# Mutating a minibinder against an HflX N-terminal domain protein

The target was a GTPase HflX N-terminal domain-containing protein from Actinomycetes, and the sequence used may be a single domain of it. The binding site ran along a target β-strand and took in neighbouring loop and helix residues.

Target sequence: MANVIHGANVVVAGLFSARRKDHVEAMDELEAEVTRLGGLVTARFVQRRGVSGKGRVRGGAENMDRPYSSRTLMSTGKIREIADACVRTDATAVVFHNDLTDRQRRALSEIFGSAVLSIRELKEERRANG

Starting 69-residue binder: DLVERIEKIAEEVKEDGKNIKIELEKREEGVLVRAYDIYDDDESSGMLVKNKASDSEIREIVKSFYEGQ

This is the structural model for those sequences.
């Protein structure tokens, strides 16, 4: 479990409401957790859900808190970028800032061909092993 | 140094008409190269260029930011 990260190339990703000003710090924390577990962060991807109206569909603020996809969390384009980075960097794990549903975890693991974890799971693994 | 190599290569592969800003962050293992649209920060992408990366590897990473748009 913690050994999924140890010695691995790891891609990190996060989806944030555009209202959050702490997304940089959140991603820095995620990278720090990967590093503490012995992984190497080889790529990072951030997507923000639309304050400018670009991500809005209907319902205003409710759309800012929703994923771009119930299946994969992020937009198709961003998911493709992450998958390409996994191949390019030989990454064996992708770690998300966001909590993932079982459906999302399965879909993302299939798409990336790697382990897929959330920061919550990393912190639980570190405490258990550490 | 690696930052200067990355900056030189980034200028060589830069595509007119694209508003991509590249930022470099030094790390122990290399340089994290981040890209985003200057006018639209809804998305960003970052790739680690390792300390021992060749110019060809650097070029491939940087070109990917322009091709991925």
């Amino acid at each position: 479990m913690a050994n999924v990260i140890h010695g691995a190339n790891v891609v990190v990703a996060g989806l944030f409401s555009a209202r959050r000003k702490d997304h940089v710090e959140a991603m820095d924390e995620l990278e720090a957790e990967v590093t503490r577990l012995g992984g190497l962060v080889t790529a990072r991807f951030v997507q923000r859900r639309g304050v400018s109206g670009k991500g809005r569909v209907r319902g205003g603020a409710e759309n800012m808190d929703r994923p771009y996809s119930s299946r994969t969390l992020m937009s198709t384009g961003k998911i493709r970028e992450i998958a390409d980075a996994c191949v390019r960097t030989d990454a064996t794990a992708v770690v998300f800032h966001n909590d993932l549903t079982d459906r999302q975890r399965r879909a993302l693991s299939e798409i990336f061909g790697s382990a897929v974890l959330s920061i919550r799971e990393l912190k639980e693994e570190r405490r258990a092993n550490g | 140094d690696l930052v200067e190599r990355i900056e030189k290569i980034a200028e060589e592969v830069k595509e007119d008409g694209k508003n991509i800003k590249i930022e470099l962050e030094k790390r122990e293992e290399g340089v994290l190269v981040r890209a985003y649209d200057i006018y639209d920060d809804d998305e960003s992408s970052g790739m680690l260029v390792k300390n021992k990366a060749s110019d060809s590897e650097i070029r491939e990473i940087v070109k990917s930011f322009y091709e991925g748009q």

The binder's third strand paired with the target strand through backbone hydrogen bonds. Each candidate was made from, and compared with, the best design so far, called the working design. All structures and binding effects here were predicted by computation, and none was measured.

## R27Q, D41Q and G46E

The form carrying R27Q, D41Q and G46E was predicted to grip the target far less tightly and was dropped. Binder R27 had formed a salt bridge with target E31, binder D41 had grazed target R48, and binder G46 had paired with the backbone of target R44. The candidate could not be placed reliably, so no new contacts were available to explain the loss.

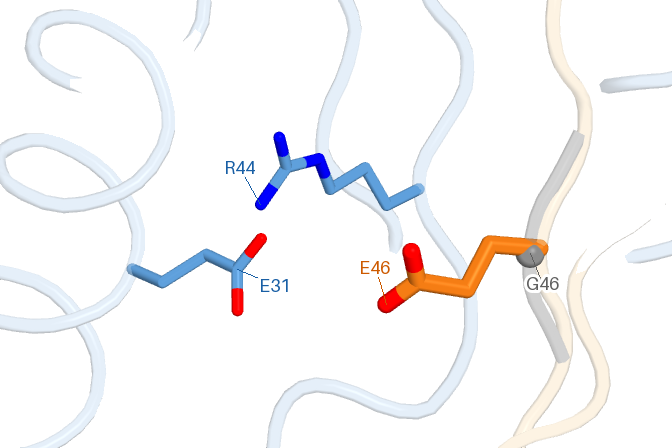
Binder G46E near target E31 and R44, with the old side chain gray, the new one orange and target residues blue. The close-ups each come from a single predicted structure, whose polar contacts are dashed; the text counts only contacts that most of the models share.

## R27L and G46P

Incorporating R27L and G46P was expected to reduce affinity sharply, so the starting design stayed. No dependable binding mode emerged. Leucine cannot keep the salt bridge to target E31, and proline lacks the amide hydrogen used in strand pairing, here with target R44. Either could have been responsible.

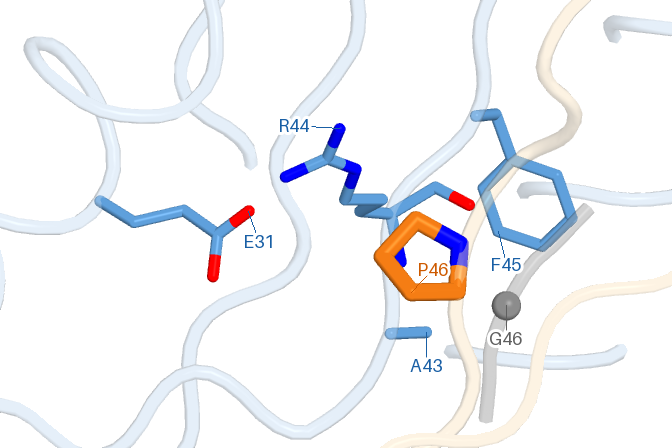
Binder G46P laid onto the earlier design's pose, beside target E31, A43, R44 and F45.

## M47L

Introducing M47L left predicted binding about the same, and methionine was retained. Binder M47 had rested against target A85 and R88, whereas leucine only brushed those residues and target T42 and A43. The position apparently tolerated another hydrophobic side chain, even with looser contact.

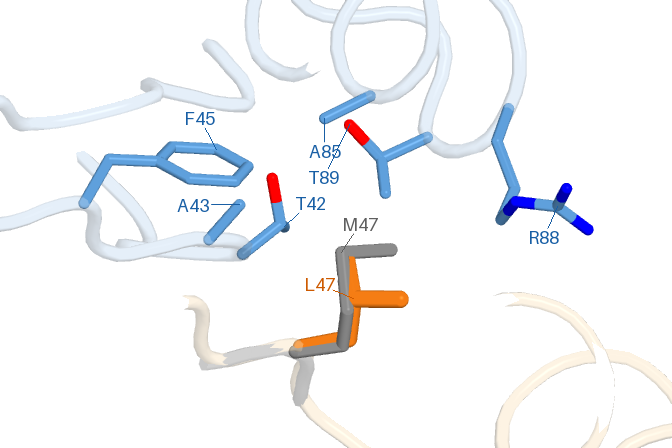
Binder M47L among target T42, A43, A85 and R88.

## G46S

The G46S form was predicted to grip more tightly and became the working design. Serine kept the backbone hydrogen bond to target R44 and also packed against that residue. A small polar side chain probably added useful contact without disturbing the paired strands. Elsewhere, binder E60 gained a salt bridge with target R88.

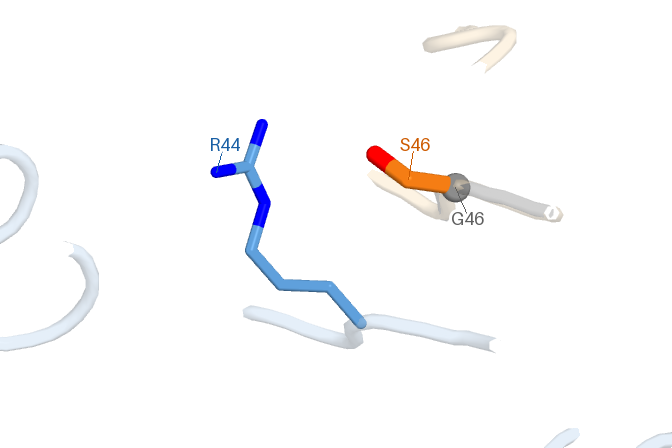
Binder G46S beside target R44.

## D42G

Incorporating D42G reduced computed affinity, and the candidate was set aside. In the working design, binder D42 lay against target R48, formed a salt bridge with it and hydrogen-bonded to target S52. Glycine preserved only the existing backbone bond to target R48, so the missing side-chain contacts were the likely cost.

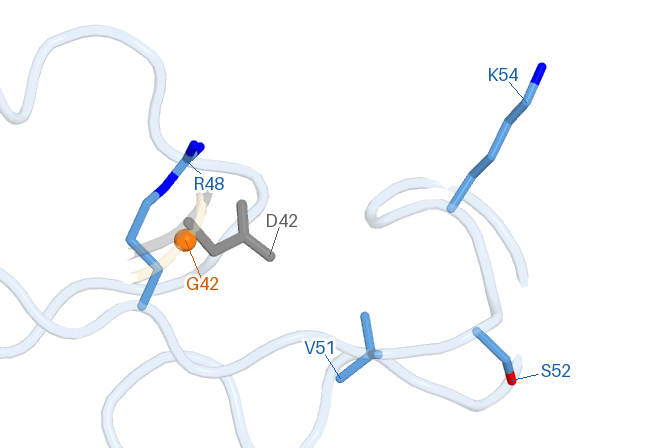
Binder D42G near target R48, V51, S52 and K54.

## R27K and M47E

Introducing R27K and M47E greatly lowered predicted binding, and neither was kept. The modelled complex was too uncertain to interpret. Lysine preserved the positive charge that had faced target E31, while glutamate put a charge where methionine had packed against target A85 and R88. That made M47E the more suspicious change, though it was not tested alone.

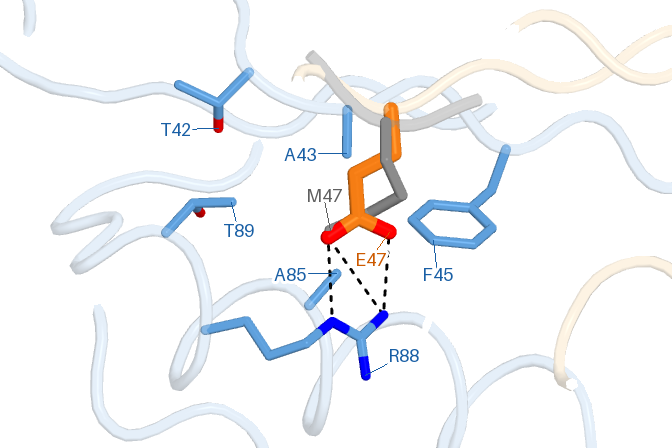
Binder M47E with target F45, A85, R88 and T89.

## E29V and M47R

The form with E29V and M47R was modelled as gripping far less tightly and was discarded. Binder E29 had leaned on target L40, and binder M47 on target A85 and R88, but the candidate found no convincing placement. Both charges at binder position 47 had now accompanied large losses while leucine was tolerated, suggesting a hydrophobic preference, although each charge came with a second mutation.

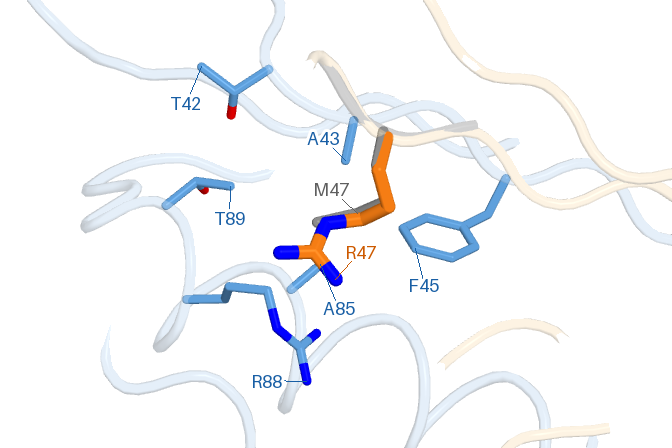
Binder M47R laid onto the earlier design's pose, near target F45, A85, R88 and T89.

## K26P and E43N

Incorporating K26P and E43N was predicted to boost affinity, and both were carried forward. Binder position 26 made no steady target contact before or after. Binder E43 had formed a salt bridge with target K78 but also sat near the negative target E81. Asparagine kept the hydrogen bond to target Q47 and the packing against target K78 without that repulsion, which may have outweighed the lost bridge.

Binder E25 also gained a salt bridge with target R44, and the backbone of binder S44 gained a hydrogen bond to target K78. The proline could have helped position its neighbour E25, so neither mutation could take sole credit.

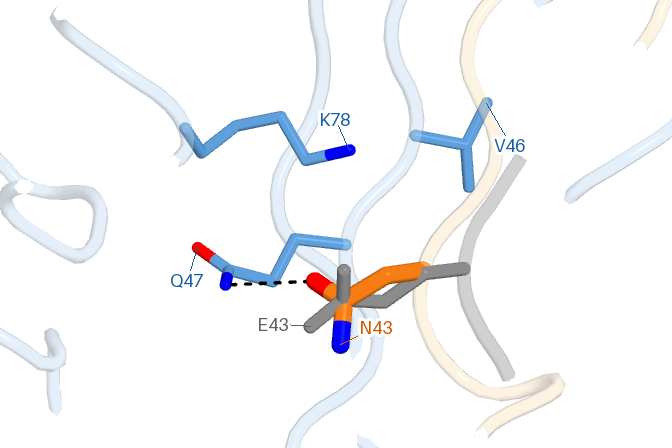
Binder E43N beside target V46, Q47 and K78.

## L32Y, D42Y and K50Y

Introducing L32Y, D42Y and K50Y lowered computed binding steeply, leaving the working design unchanged. Binder positions 32 and 50 had made only glancing contacts; now Y32 hydrogen-bonded to the backbone of target V41 and Y50 lay against target L40. Binder Y42 packed against target A18, R48 and G50 but gave up the salt bridge to R48.

Meanwhile, hydrogen bonds from binder S45 to target K78 and from binder S46 to target R44 disappeared. The bulky rings may have gained their contacts at the expense of the central fit.

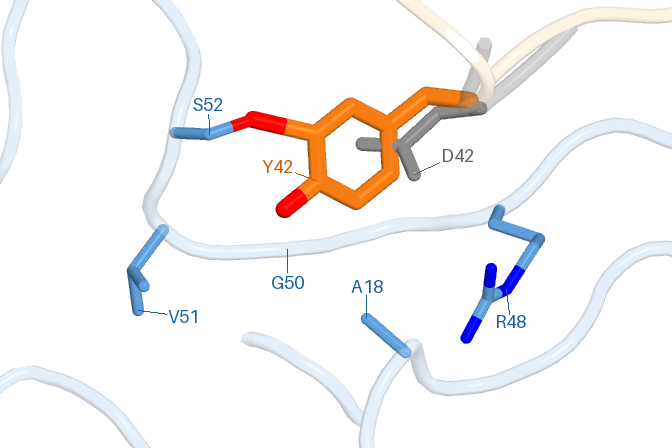
Binder D42Y near target A18, R48 and G50.

## E25D, S45D and E60K

The form carrying E25D, S45D and E60K had a much weaker predicted grip and was rejected. Its position on the target was uncertain, but the old contacts suggested several causes. Binder S45 had packed against target F45 and hydrogen-bonded to target K78 and E81, so aspartate would have faced a like charge. E25D shortened the side chain that reached target R44, and E60K put a positive charge near target R88.

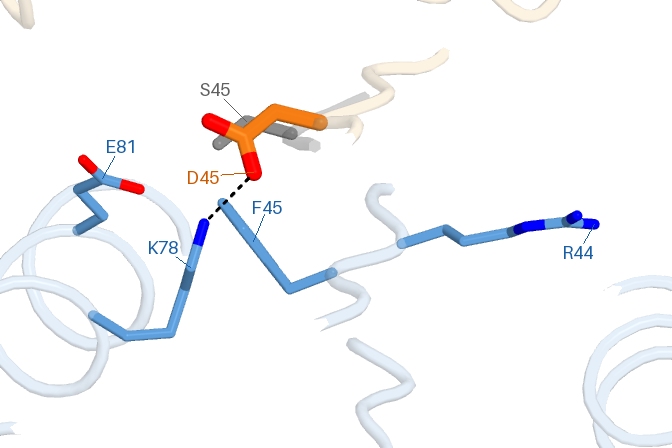
Binder S45D among target R44, F45, K78 and E81.

## K14R, D42G and G68A

Incorporating K14R, D42G and G68A boosted modelled affinity, and all three entered the working design. Binder position 14 had no steady target contact in either form. Binder A68 packed against target E81, which glycine had only skimmed, and alanine also generally suits a helix better.

Binder G42 retained only faint contact with target V46, Q47 and R48. Next door, binder N43 traded its hydrogen bond to target Q47 and its packing against target K78 for a hydrogen bond to the backbone of target R48. D42G alone had been unfavourable earlier, so either its companions outweighed the cost or a flexible glycine worked better beside N43.

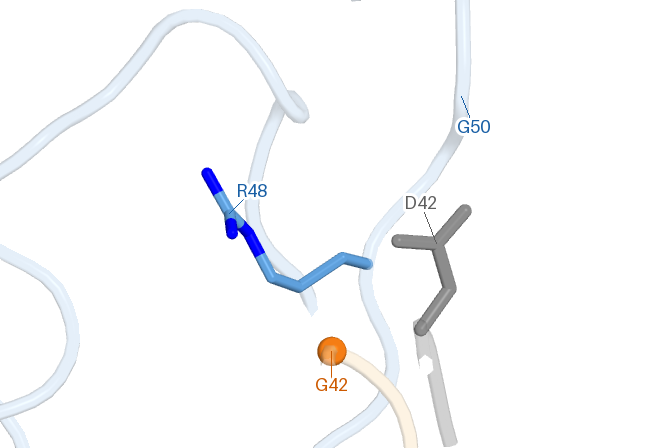
Binder D42G beside target R48 and G50.

## D1S, E25S and Q69H

Introducing D1S, E25S and Q69H was expected to lower binding, and the candidate was not adopted. Binder position 1 made no steady contact either way, and binder H69 gained only a light touch on target E81. E25S removed the salt bridge to target R44, and binder S46 lost a hydrogen bond to the same arginine. Weaker engagement of that residue was the most plausible explanation.

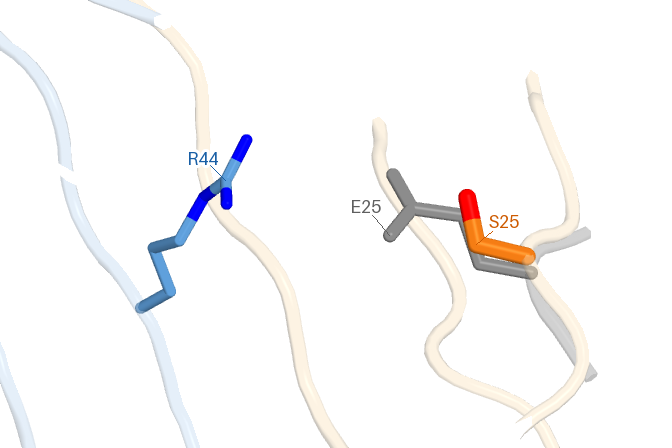
Binder E25S near target R44.

## N43E

The N43E form was predicted to grip far less tightly, so asparagine stayed. Glutamate restored the salt bridge to target K78, but again sat close to target E81 and lost the hydrogen bond to the backbone of target R48. Target R44 also lost its salt bridge with binder E25 and a hydrogen bond with binder S46. This single mutation isolated the preference for asparagine here and showed that adding a salt bridge can be a poor trade.

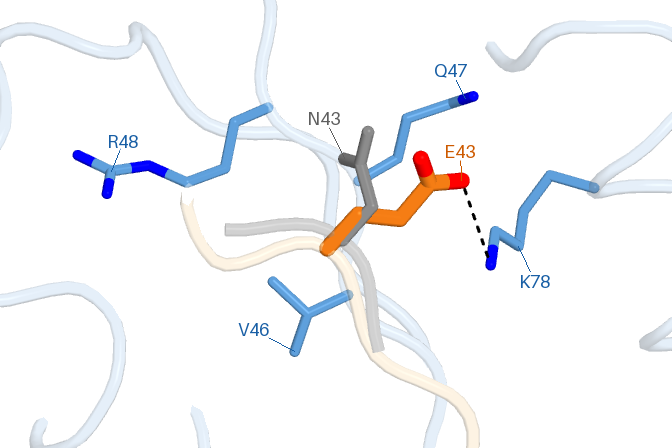
Binder N43E beside target V46, Q47, R48 and K78.

## Q69H

Incorporating Q69H did not appreciably alter computed affinity, and it was not kept. Histidine brushed target E81 where glutamine had made no steady contact, and binder E60 gained a salt bridge with target R88. This neutral result strengthened the case against E25S in the earlier candidate containing both.

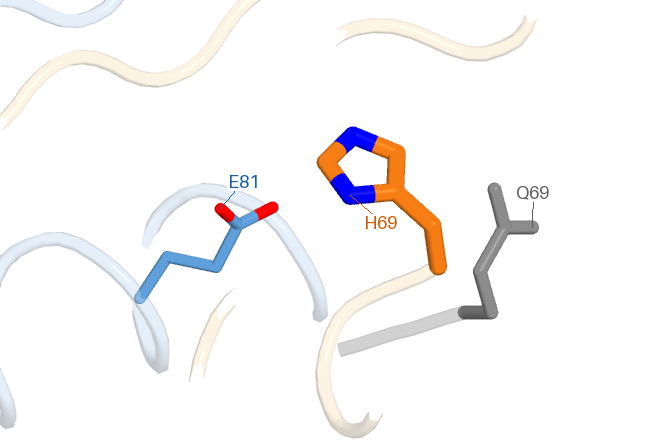
Binder Q69H near target E81.

## K63E and Q69H

Introducing K63E and Q69H left predicted binding essentially intact, and the working design stood. Binder position 63 had no steady target contact with either charge, and binder H69 again grazed target E81. A backbone hydrogen bond appeared between binder G42 and target R48, as did the bridge from binder E60 to target R88. The contacts did not explain why these brought no gain.

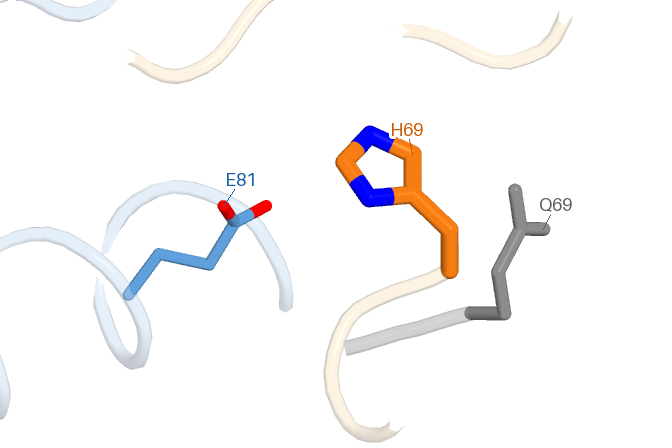
Binder Q69H shown with target E81.

## G42Q, S45Q and K50N

The form with G42Q, S45Q and K50N was computed to grip much less tightly and was dropped. No trustworthy complex resulted. Binder G42 and K50 had made only marginal contacts, whereas binder S45 had engaged target F45, K78 and E81. Glutamine may have been too long for that spot, although the combined mutations left this unproven.

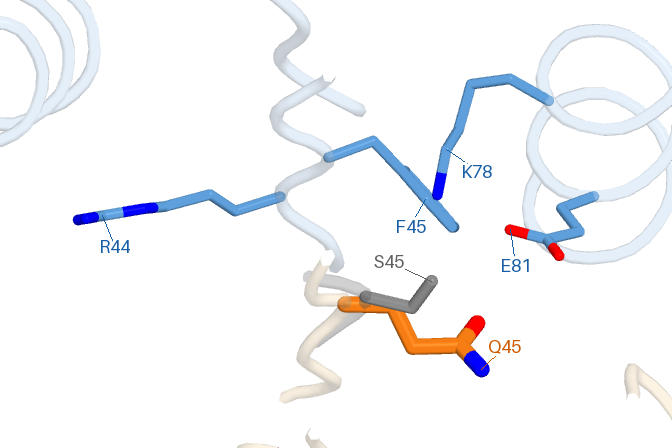
Binder S45Q among target R44, F45, K78 and E81.

## R34Y, N43F and S44I

Incorporating R34Y, N43F and S44I was predicted to reduce affinity severely, and none was retained. The binding mode was again unresolved. R34Y removed a positive charge near target R44, but any benefit was swamped. Phenylalanine's side chain could not replace the hydrogen bond from binder N43 to target R48, and isoleucine added bulk where binder S44 had paired with target V46. The individual effects could not be separated.

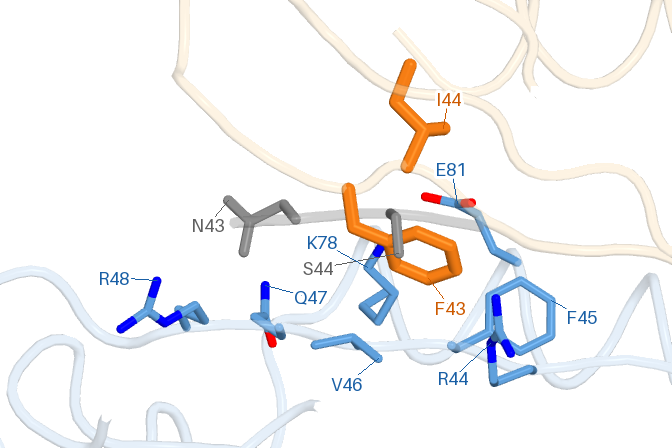
Binder N43F and S44I laid onto the earlier design's pose, near target V46, Q47, R48 and K78.

## The resulting design

The best design carried K14R, K26P, D42G, E43N, G46S and G68A. It was predicted to bind far better than the starting design, with a confidently modelled interface.

Final binder sequence: DLVERIEKIAEEVREDGKNIKIELEPREEGVLVRAYDIYDDGNSSSMLVKNKASDSEIREIVKSFYEAQ

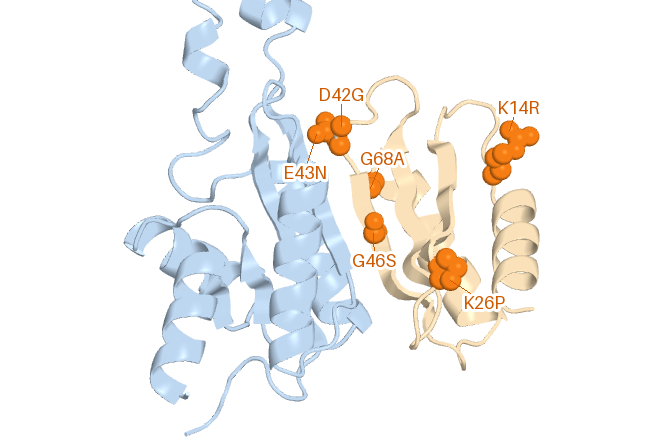
The whole final complex, with the target pale blue, the binder pale orange and side chains that differ from the start as orange spheres.

## What this target wants from a binder

The predictions favoured a paired strand, with the backbones of binder S44, S46 and L48 bonded to target V46, R44 and T42, respectively. Along that binder strand, they favoured small polar side chains at 45 and 46, where S45 reached target K78 and E81 and S46 engaged target R44. Hydrophobic residues followed, with methionine or leucine at binder position 47 facing target A85 and R88, and binder L48 resting against target L40 and T42.

Around the strand, the preferred binder had a neutral asparagine at 43, a glutamate at 25 for target R44, an arginine at 27 for target E31 and an alanine at 68 against target E81. Binder position 42 depended on context, since glycine lost on its own but belonged to a later improvement.

The clearest thing to avoid was glutamate at binder position 43, probably in part because target E81 lay nearby. With less certainty, because the mutations came in groups, the predictions also disfavoured charges at binder position 47, proline or glutamate at 46, aspartate or glutamine at 45, shorter side chains at 25 and aromatic rings at 42 or 43. Extra peripheral contacts did not make up for lost hydrogen bonds at the centre.